# A nanobody on the serine-capped helix of a Streptomyces STAS domain protein

The most distinctive feature of this site is a serine at the start of a helix, where a loop gives way to a row of mostly greasy side chains. In related STAS proteins that regulate sigma factors, the corresponding serine is a well-known phosphorylation site. The target is a STAS domain protein from Streptomyces, and the binder is a nanobody. No binding has been measured: the structures and the outcomes alike are the output of a structure prediction model.

Target sequence: MTTHPEQHLQLTTVDTQDSVHIDIRGDLDYLSADALVEEATAQLTERPALTDLHLGCSGLEAIDSMGLSALLMIHRHTSVAGVRLHLDDRPGTLDRILHLTGTLEYLTSSPPSRTTQLMNDNAPASRPTRLDSNT

Starting nanobody: QVQLQESGGGLVQPGGSLRLSCAASGSSISRYLVGWYRQDPGKGRELVALIDVAGGPFYAGSVKGRFTISRDNAKNTVYLEMSSLKPEDTAVYYCNAWVFTSTGGDTDFWGQGTQVTVSS

Computed backbone of the complex, before any changes:
């Protein structure tokens, strides 16, 4: 008898100077949602100069309510950190879910209204966009 | 399959408060994204608030600062605490637990709704 981790989600992370791309392949559901949240959070923590986080969604095959919750949580983390979240190449099934729930604008905009953030927004989490120059 | 039952609606004066409950049965709601929606006659349903698995809330701009969504997974229940109620908040309020599938069939579970009426 062998214990196997669930492997129906693959994440491939590619970084640049001020942005990170996490390519998502497979199912984003109750078995895998934590893995995406952990990866996104690690990138935010390890890269204080980050300005943009891109989730590449073209390989996303399925998403359940826990998967959507993961995207909402990631957006909360990126907003606190002053990082813009992008949901790139969303398949039609994801777009439909975001429209049905009314969450599309929230997930694809700059940080949400300050009222939503007031409980934990007492520090300058934002970093200015860095234009690379000879320093 | 989850079944949802709303309660806590009623008639209240402007500035008053109500707490709506969305009690789930049939399965645990702990892994679902749950939302409150409201509907005026002749209009579509409007998102009011959502709560994620970790208890992270989202609010429509029209209710920010006045409404609080919360979940109690031990009671299998989601709450909407409404304060500073205005006549514009008058509506039937519905909760929904979202289930999405890879086959392109989405399933959502709606309650029957509870009427909230704000008038003097």
């Amino acid at each position: 008898m062998t214990t196997h981790p669930e492997q129906h989600l693959q994440l491939t992370t590619v970084d640049t100077q001020d942005s990170v791309h996490i390519d998502i392949r497979g199912d984003l559901d109750y078995l895998s949602a934590d893995a995406l949240v952990e990866e996104a959070t690690a990138q935010l923590t390890e890269r204080p100069a980050l300005t943009d986080l891109h989730l590449g969604c073209s390989g996303l095959e399925a998403i359940d309510s826990m998967g959507l919750s993961a995207l909402l949580m990631i957006h909360r983390h990126t907003s606190v950190a002053g990082v813009r979240l992008h949901l790139d190449d969303r398949p039609g099934t994801l777009d439909r879910i975001l429209h049905l729930t009314g969450t599309l604008e929230y997930l694809t905009s700059s940080p949400p209204s300050r009222t939503t953030q007031l409980m934990n927004d007492n520090a300058p989490a934002s970093r200015p966009t860095r234009l690379d120059s000879n320093t | 399959q989850v079944q949802l039952q709303e309660s806590g609606g009623g008639l209240v004066q402007p500035g008053g408060s109500l707490r709506l409950s969305c009690a789930a049965s049939g399965s645990s709601i702990s892994r679902y994204l749950v939302g409150w929606y409201r509907q005026d006659p002749g209009k579509g349903r409007e998102l009011v608030a959502l709560i994620d698995v970790a208890g992270g809330p989202f609010y429509a701009g029209s209710v920010k600062g006045r409404f609080t969504i919360s979940r109690d997974n031990a009671k299998n229940t989601v709450y909407l605490e409404m304060s500073s109620l205005k006549p514009e908040d008058t509506a039937v309020y519905y909760c929904n637990a979202w289930v999405f599938t890879s086959t392109g069939g989405d399933t959502d579970f709606w309650g029957q709704g509870t009427q909230v009426t704000v008038s003097s």

Residues are numbered sequentially along each chain as shown, not by an antibody scheme.

The serine is the target's S65. Its helix continues through M66, L68, S69, L72 and M73 to R76, and a second stretch, from R96 to Y106, forms the other side of the site. In the starting model, the backbones of the binder's W98 and V99 (CDR3) both hydrogen-bond to S65. F100, also in CDR3, sits against D64, S65, I97 and T101. CDR2 covers the first helix, with D52 in a salt bridge with R76, and D106 at the far end of CDR3 pairs with R96. This starting design is the first template.

## CDR2 over the helix, and the CDR3 phenylalanine

The first candidate carries V53→P, in CDR2. Predicted affinity is essentially unchanged, so the template stays as it is. V53 lies against the target's M66 and S69; P53 keeps M66 but loses S69, and the pose shifts. Both side chains are small and nonpolar, which may be why the exchange costs so little.

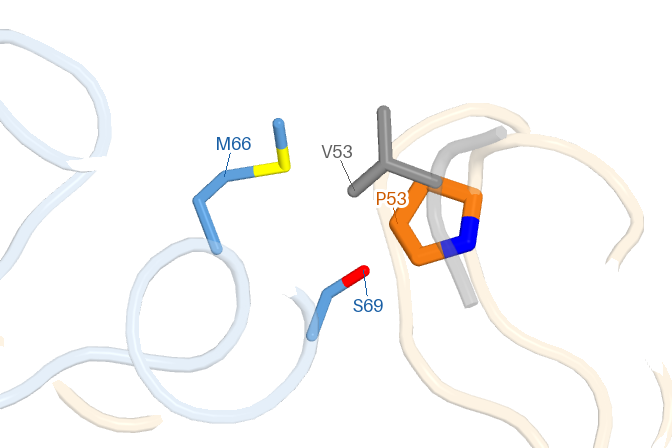
Close-up of V53→P, with the old side chain in gray, the new one in orange and the target's M66 and S69 in blue. Each close-up shows one of several predicted models, with close polar atoms joined by dashes; the text follows the consensus of the predictions, so the two can differ.

Next comes F100→Y, in the middle of CDR3. This change is computed to be unfavorable, and the template is kept. F100 fills a pocket lined by the target's D64, S65, I97 and T101. With Y100 the model no longer settles on a placement it trusts, so there are no new contacts to read. The two side chains differ only by a hydroxyl, and the likely difficulty is fitting that extra polar group into an occupied space.

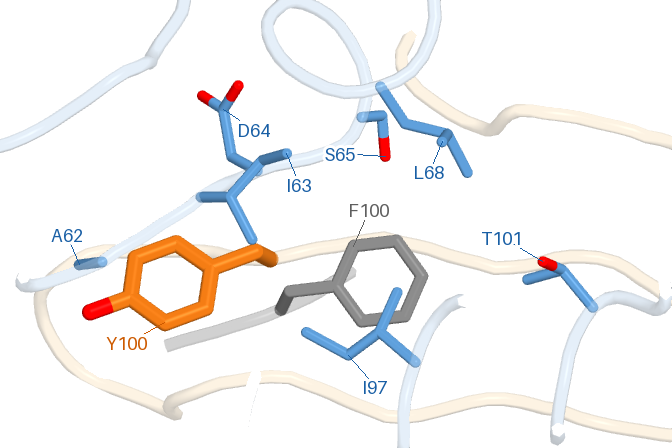
Close-up of F100→Y, with the target's A62, I63, D64, S65, L68, I97 and T101.

## The acid and the aromatic of CDR2

The following candidate has D52→N, in CDR2. It is predicted to destabilize the complex, and D52 remains in the template. The aspartate forms a salt bridge with the target's R76. Asparagine is almost the same size but carries no charge, so it cannot replace that interaction, and the predicted pose becomes unreliable. Loss of the charge is the simplest explanation.

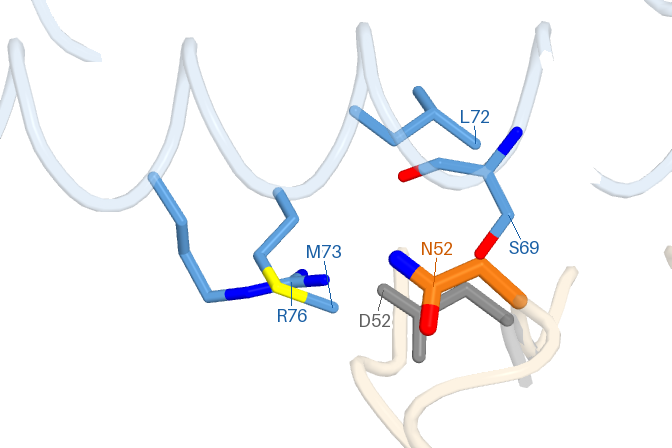
Close-up of D52→N, the variant laid onto the earlier design's pose, with the target's S69, L72, M73 and R76.

F58→W changes the aromatic residue near the end of CDR2. Predicted affinity is lower, and the template does not change. F58 rests against the target's Y106, an aromatic pair at the edge of the site. Tryptophan is also aromatic but considerably larger, and no dependable placement emerges for it. The added bulk is a reasonable suspect.

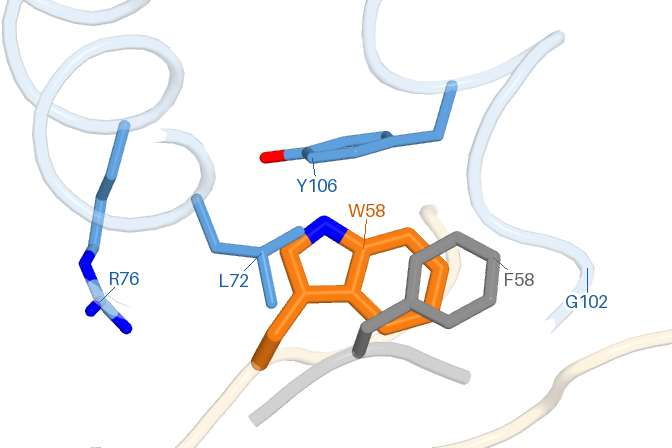
Close-up of F58→W, with the target's L72, R76, G102 and Y106.

## The CDR3 loop and its phenylalanine again

G104→A adds a single methyl group in the later part of CDR3. The model computes this to be unfavorable, so glycine stays. G104 makes no steady contact with the target, and A104 yields no pose firm enough to interpret. The contacts therefore do not explain the loss. Glycine allows backbone shapes that alanine does not, so the effect may lie within the loop itself.

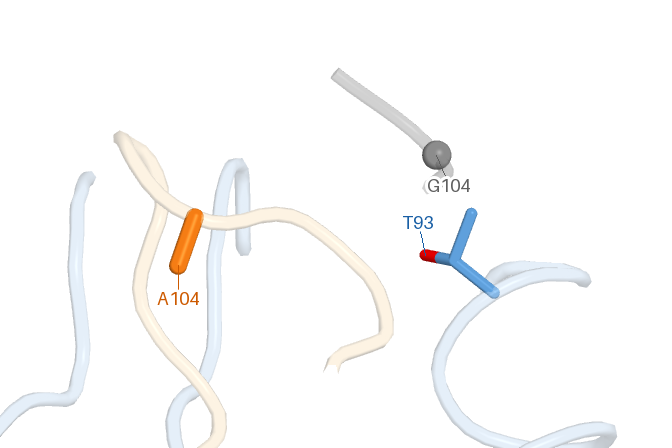
Close-up of G104→A, the variant laid onto the earlier design's pose, with the target's T93.

F100→L returns to the CDR3 phenylalanine, this time removing the ring. The candidate is expected to bind less well than the template, which is retained. Leucine is greasy like phenylalanine, but smaller and not aromatic. In place of the contacts with D64, S65, I97 and T101, the prediction offers no clear arrangement. Taken with F100→Y, this suggests that the position needs the ring as well as a nonpolar surface.

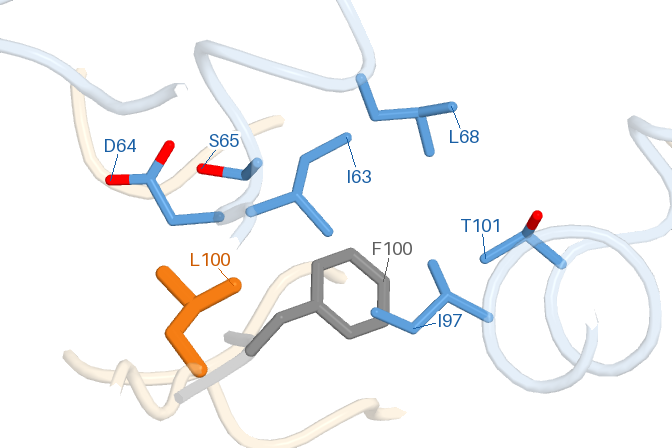
Close-up of F100→L, with the target's I63, D64, S65, L68, I97 and T101.

## CDR2, from its acid to its glycine

D52→E keeps the negative charge and lengthens the side chain by one carbon. It is predicted to destabilize the complex, and the template stands. Glutamate could in principle pair with the target's R76 as aspartate does, yet the model finds no convincing pose. Since D52→N keeps the size and loses the charge, while D52→E does the reverse, both properties appear to matter here.

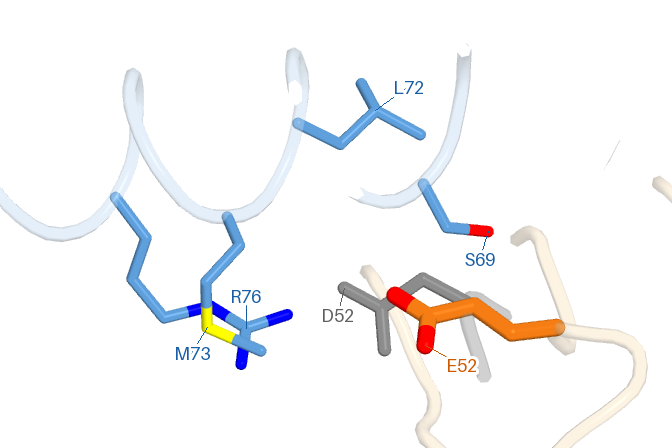
Close-up of D52→E, with the target's S69, L72, M73 and R76.

L50→I swaps one greasy side chain for another of equal size but different branching, at the start of CDR2. The result is neutral, and the template is not replaced. L50 makes only slight contact with the target's T101 and T103; I50 keeps both and grazes L72 as well. The pose shifts, F58 reaches L72, and the backbone of F100 gains hydrogen bonding to S65. None of this raises predicted affinity, a caution against reading added contacts as added strength.

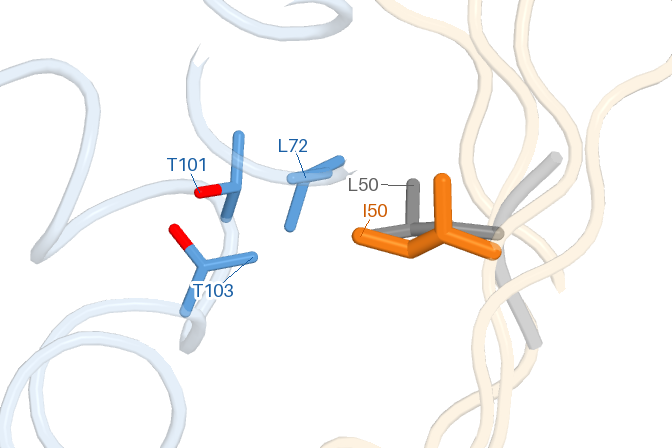
Close-up of L50→I, with the target's L72, T101 and T103.

G56→P places a rigid ring in the CDR2 loop. The change is computed to be strongly unfavorable, and G56 is kept. The glycine has only a glancing contact with the target's R76, so little is lost there directly. Proline restricts the backbone where glycine leaves it free, which may prevent the loop from taking its shape; the model gives no reliable pose to check this against.

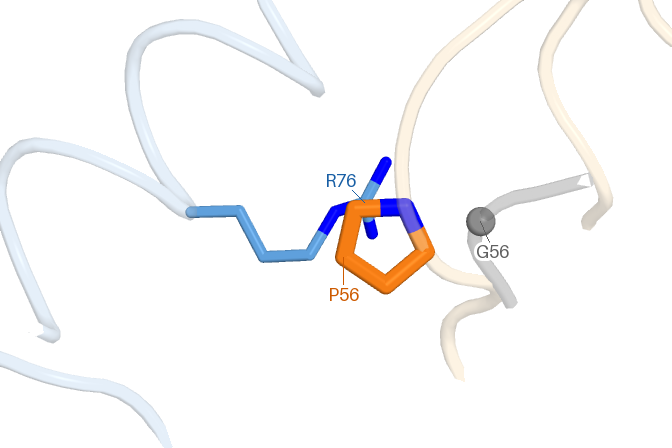
Close-up of G56→P, the variant laid onto the earlier design's pose, with the target's R76.

## The CDR3 tip and the CDR1 tyrosine

S102→M puts a long, greasy side chain at the tip of CDR3. Predicted affinity is lower, and serine stays in the template. S102 lightly brushes the target's E61 and A62, in the loop before the helix. Methionine is much larger and nonpolar, and the model cannot place the complex with confidence. Crowding is a plausible cause, though without a pose it remains a guess.

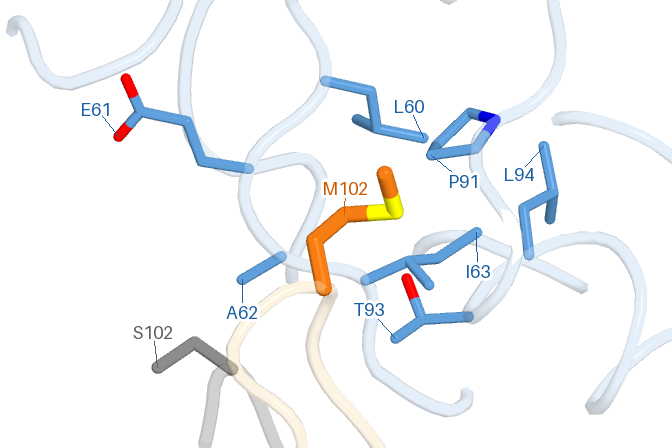
Close-up of S102→M, the variant laid onto the earlier design's pose, with the target's L60, E61, A62, I63, P91, T93 and L94.

Y32→F removes a hydroxyl in CDR1. The model sees no real difference in affinity, and the template carries on. Y32 leans on the target's S65, whereas F32 has no steady contact. The pose shifts, and F100 gains a backbone-to-backbone hydrogen bond with S65. That gain may offset the lost contact.

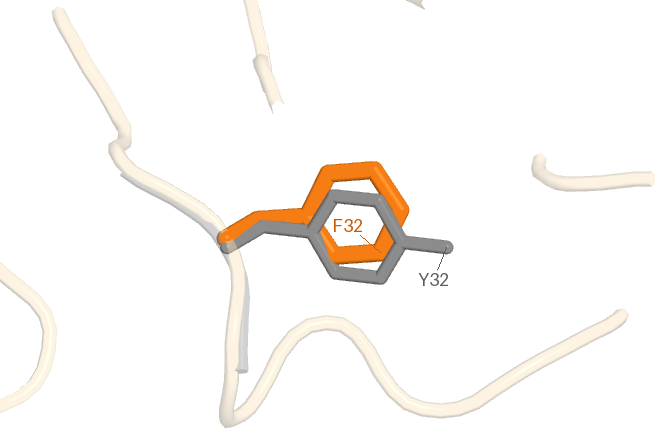
Close-up of Y32→F, the old binder laid onto the new pose; no target residue is close enough to be drawn.

T101→Y enlarges a CDR3 residue next to F100. Predicted affinity stays level, so the threonine remains. The binder's T101 only grazes the target's I63; Y101 grazes I63 and D64, and F58 now reaches L72. The large new ring finds little to hold, which fits the flat result.

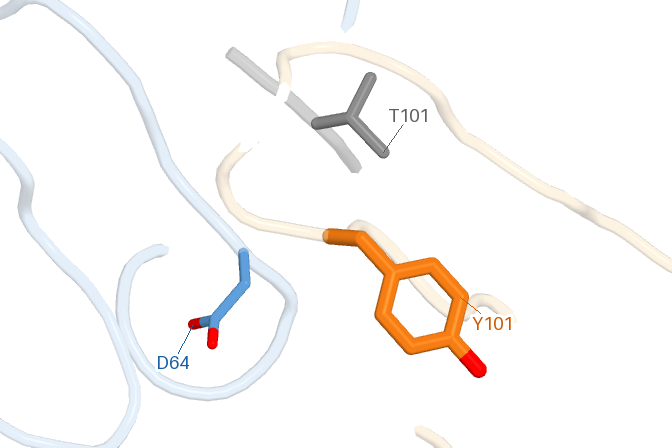
Close-up of T101→Y, with the target's D64.

## The CDR3 residues around the serine

V99→L lengthens a greasy side chain just before F100. The change is computed to be favorable, a plain improvement, and this candidate becomes the new template. V99 gives a backbone hydrogen bond to the target's S65, while L99 touches S65 only lightly. The pose shifts: F100 takes over the hydrogen bonding to S65 through its backbone, and F58 reaches L72. Those same gains accompany the neutral L50→I, so they do not by themselves account for the improvement.

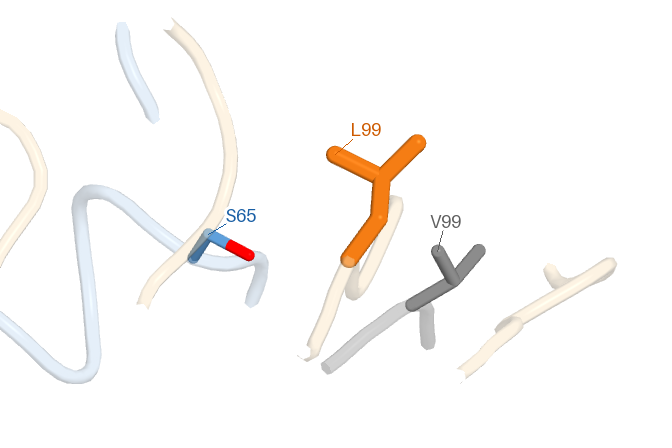
Close-up of V99→L, the old binder laid onto the new pose, with the target's S65.

On this template, W98→L replaces the large aromatic at the start of the CDR3 contact. Predicted affinity is lower, and W98 is retained. The tryptophan lies across the target's L100 and T101. L98 keeps L100 but loses T101, and F100 loses T101 too. A smaller side chain covers less surface, which agrees with the thinner contact.

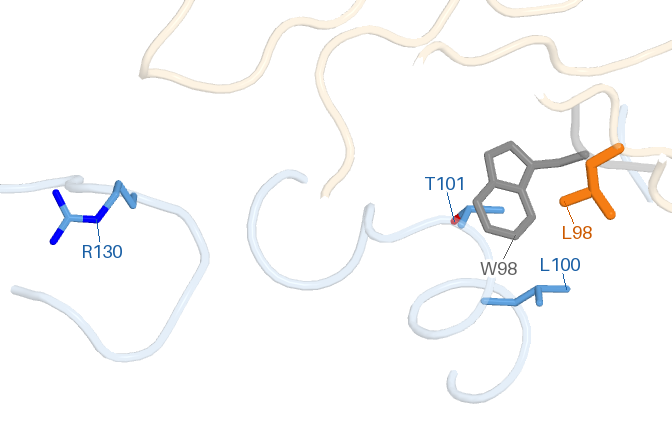
Close-up of W98→L, with the target's L100, T101 and R130.

## The CDR2 acid in the new template

D52→T tests the CDR2 acid again. It is predicted to destabilize the complex severely, and the template keeps its aspartate. In this template D52 rests on the target's S69, and its salt bridge with R76 is no longer seen. T52 brings no trustworthy pose. Threonine lacks the negative charge, a likely part of the problem, but one contact with S69 does not explain so large a loss.

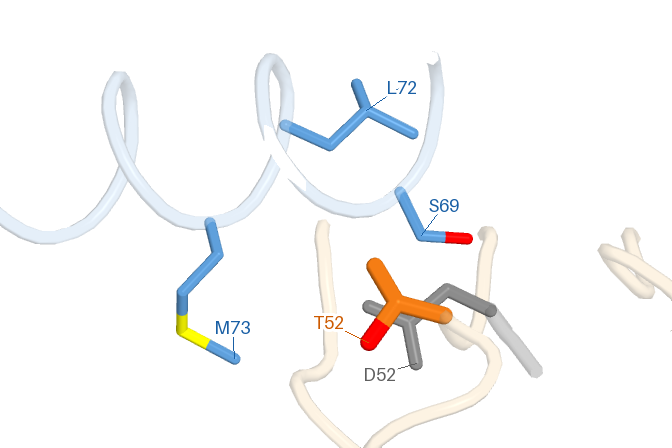
Close-up of D52→T, with the target's S69, L72 and M73.

## The CDR3 tryptophan again

W98→Y keeps an aromatic ring but makes it smaller and adds a hydroxyl. The model computes it to be unfavorable, and the template is unchanged. Y98 holds the target's T101 but gives up L100. The pose shifts, and F100 trades T101 for I63. Leucine and tyrosine each keep only half of what tryptophan covers, so its size is probably what counts.

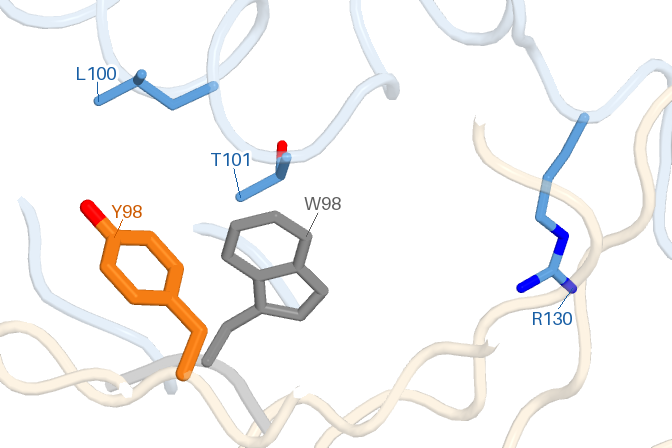
Close-up of W98→Y, with the target's L100, T101 and R130.

## The CDR2 glycine and the CDR3 tip

G56→N gives the CDR2 glycine a small polar side chain. Predicted affinity is much higher, and this candidate becomes the template. G56 has no steady contact in the preceding model; N56 settles against the target's M73 as the pose shifts. The asparagine supplies a side chain where there was none, without proline's rigid ring. One added contact seems too little to explain the whole gain.

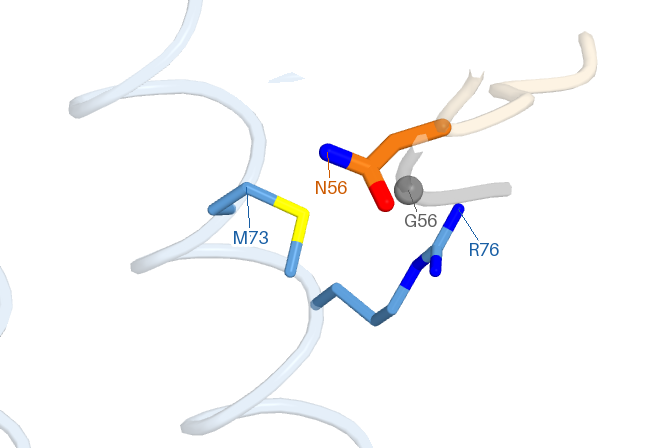
Close-up of G56→N, with the target's M73 and R76.

S102→W brings the largest side chain to the tip of CDR3. The change is predicted to destabilize the complex, and S102 stays. Serine lightly touches the target's D29, A62, I63 and D64, whereas W102 sits firmly on A62. Meanwhile F100 loses its backbone-to-backbone hydrogen bond with S65, and D106 loses its salt bridge with R96. The bulk probably disturbs the rest of the loop.

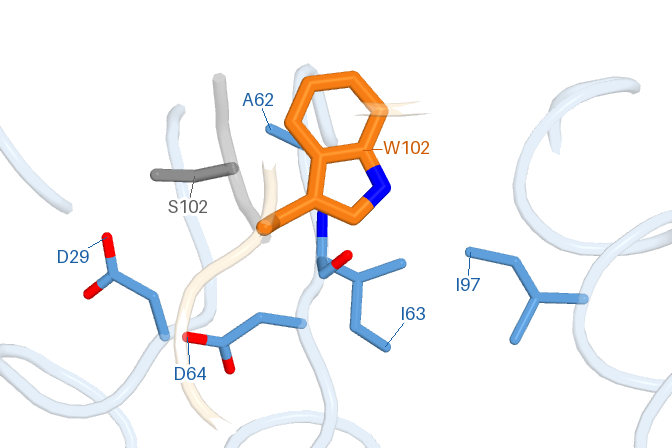
Close-up of S102→W, with the target's D29, A62, I63, D64 and I97.

## The assembled interface

The overall best is the template carrying V99→L/G56→N. Its predicted affinity is far higher than that of the starting design, and confidence in its modelled interface is moderate.

Final nanobody: QVQLQESGGGLVQPGGSLRLSCAASGSSISRYLVGWYRQDPGKGRELVALIDVAGNPFYAGSVKGRFTISRDNAKNTVYLEMSSLKPEDTAVYYCNAWLFTSTGGDTDFWGQGTQVTVSS

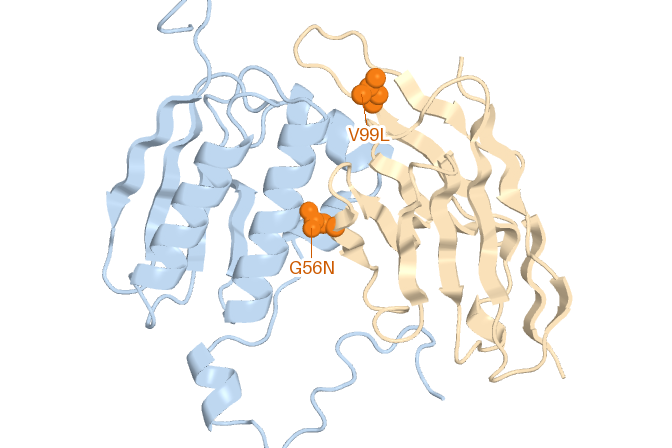
The whole final complex, target in pale blue and binder in pale orange, with the side chains that differ from the start as orange spheres.

## What this target wants from a binder

The predictions favor a CDR3 that places a phenylalanine at position 100, against the target's D64, I97 and T101, with its backbone hydrogen-bonded to S65. Neither a tyrosine nor a leucine serves there. Position 98 favors tryptophan, broad enough to cover both L100 and T101. Position 99 favors leucine over valine, for reasons the contacts leave open.

In CDR2, the predictions favor aspartate at 52: asparagine, glutamate and threonine all fare worse, so both its charge and its short length seem to matter. Phenylalanine at 58 is preferred to tryptophan, and in the final model it reaches L72, M73 and Y106. Position 56 favors asparagine beside M73 and strongly disfavors proline, although the two were tried on different templates.

Bulk at position 102 is best avoided, since methionine and tungsten-sized tryptophan alike lower predicted affinity, and G104 is better left as glycine. Positions 32, 50, 53 and 101 tolerate the single changes tried, which makes them freer places to vary. Across the whole site, extra contacts alone are a poor guide: what the model rewards is a side chain that fits while the hold on S65 and R96 stays intact.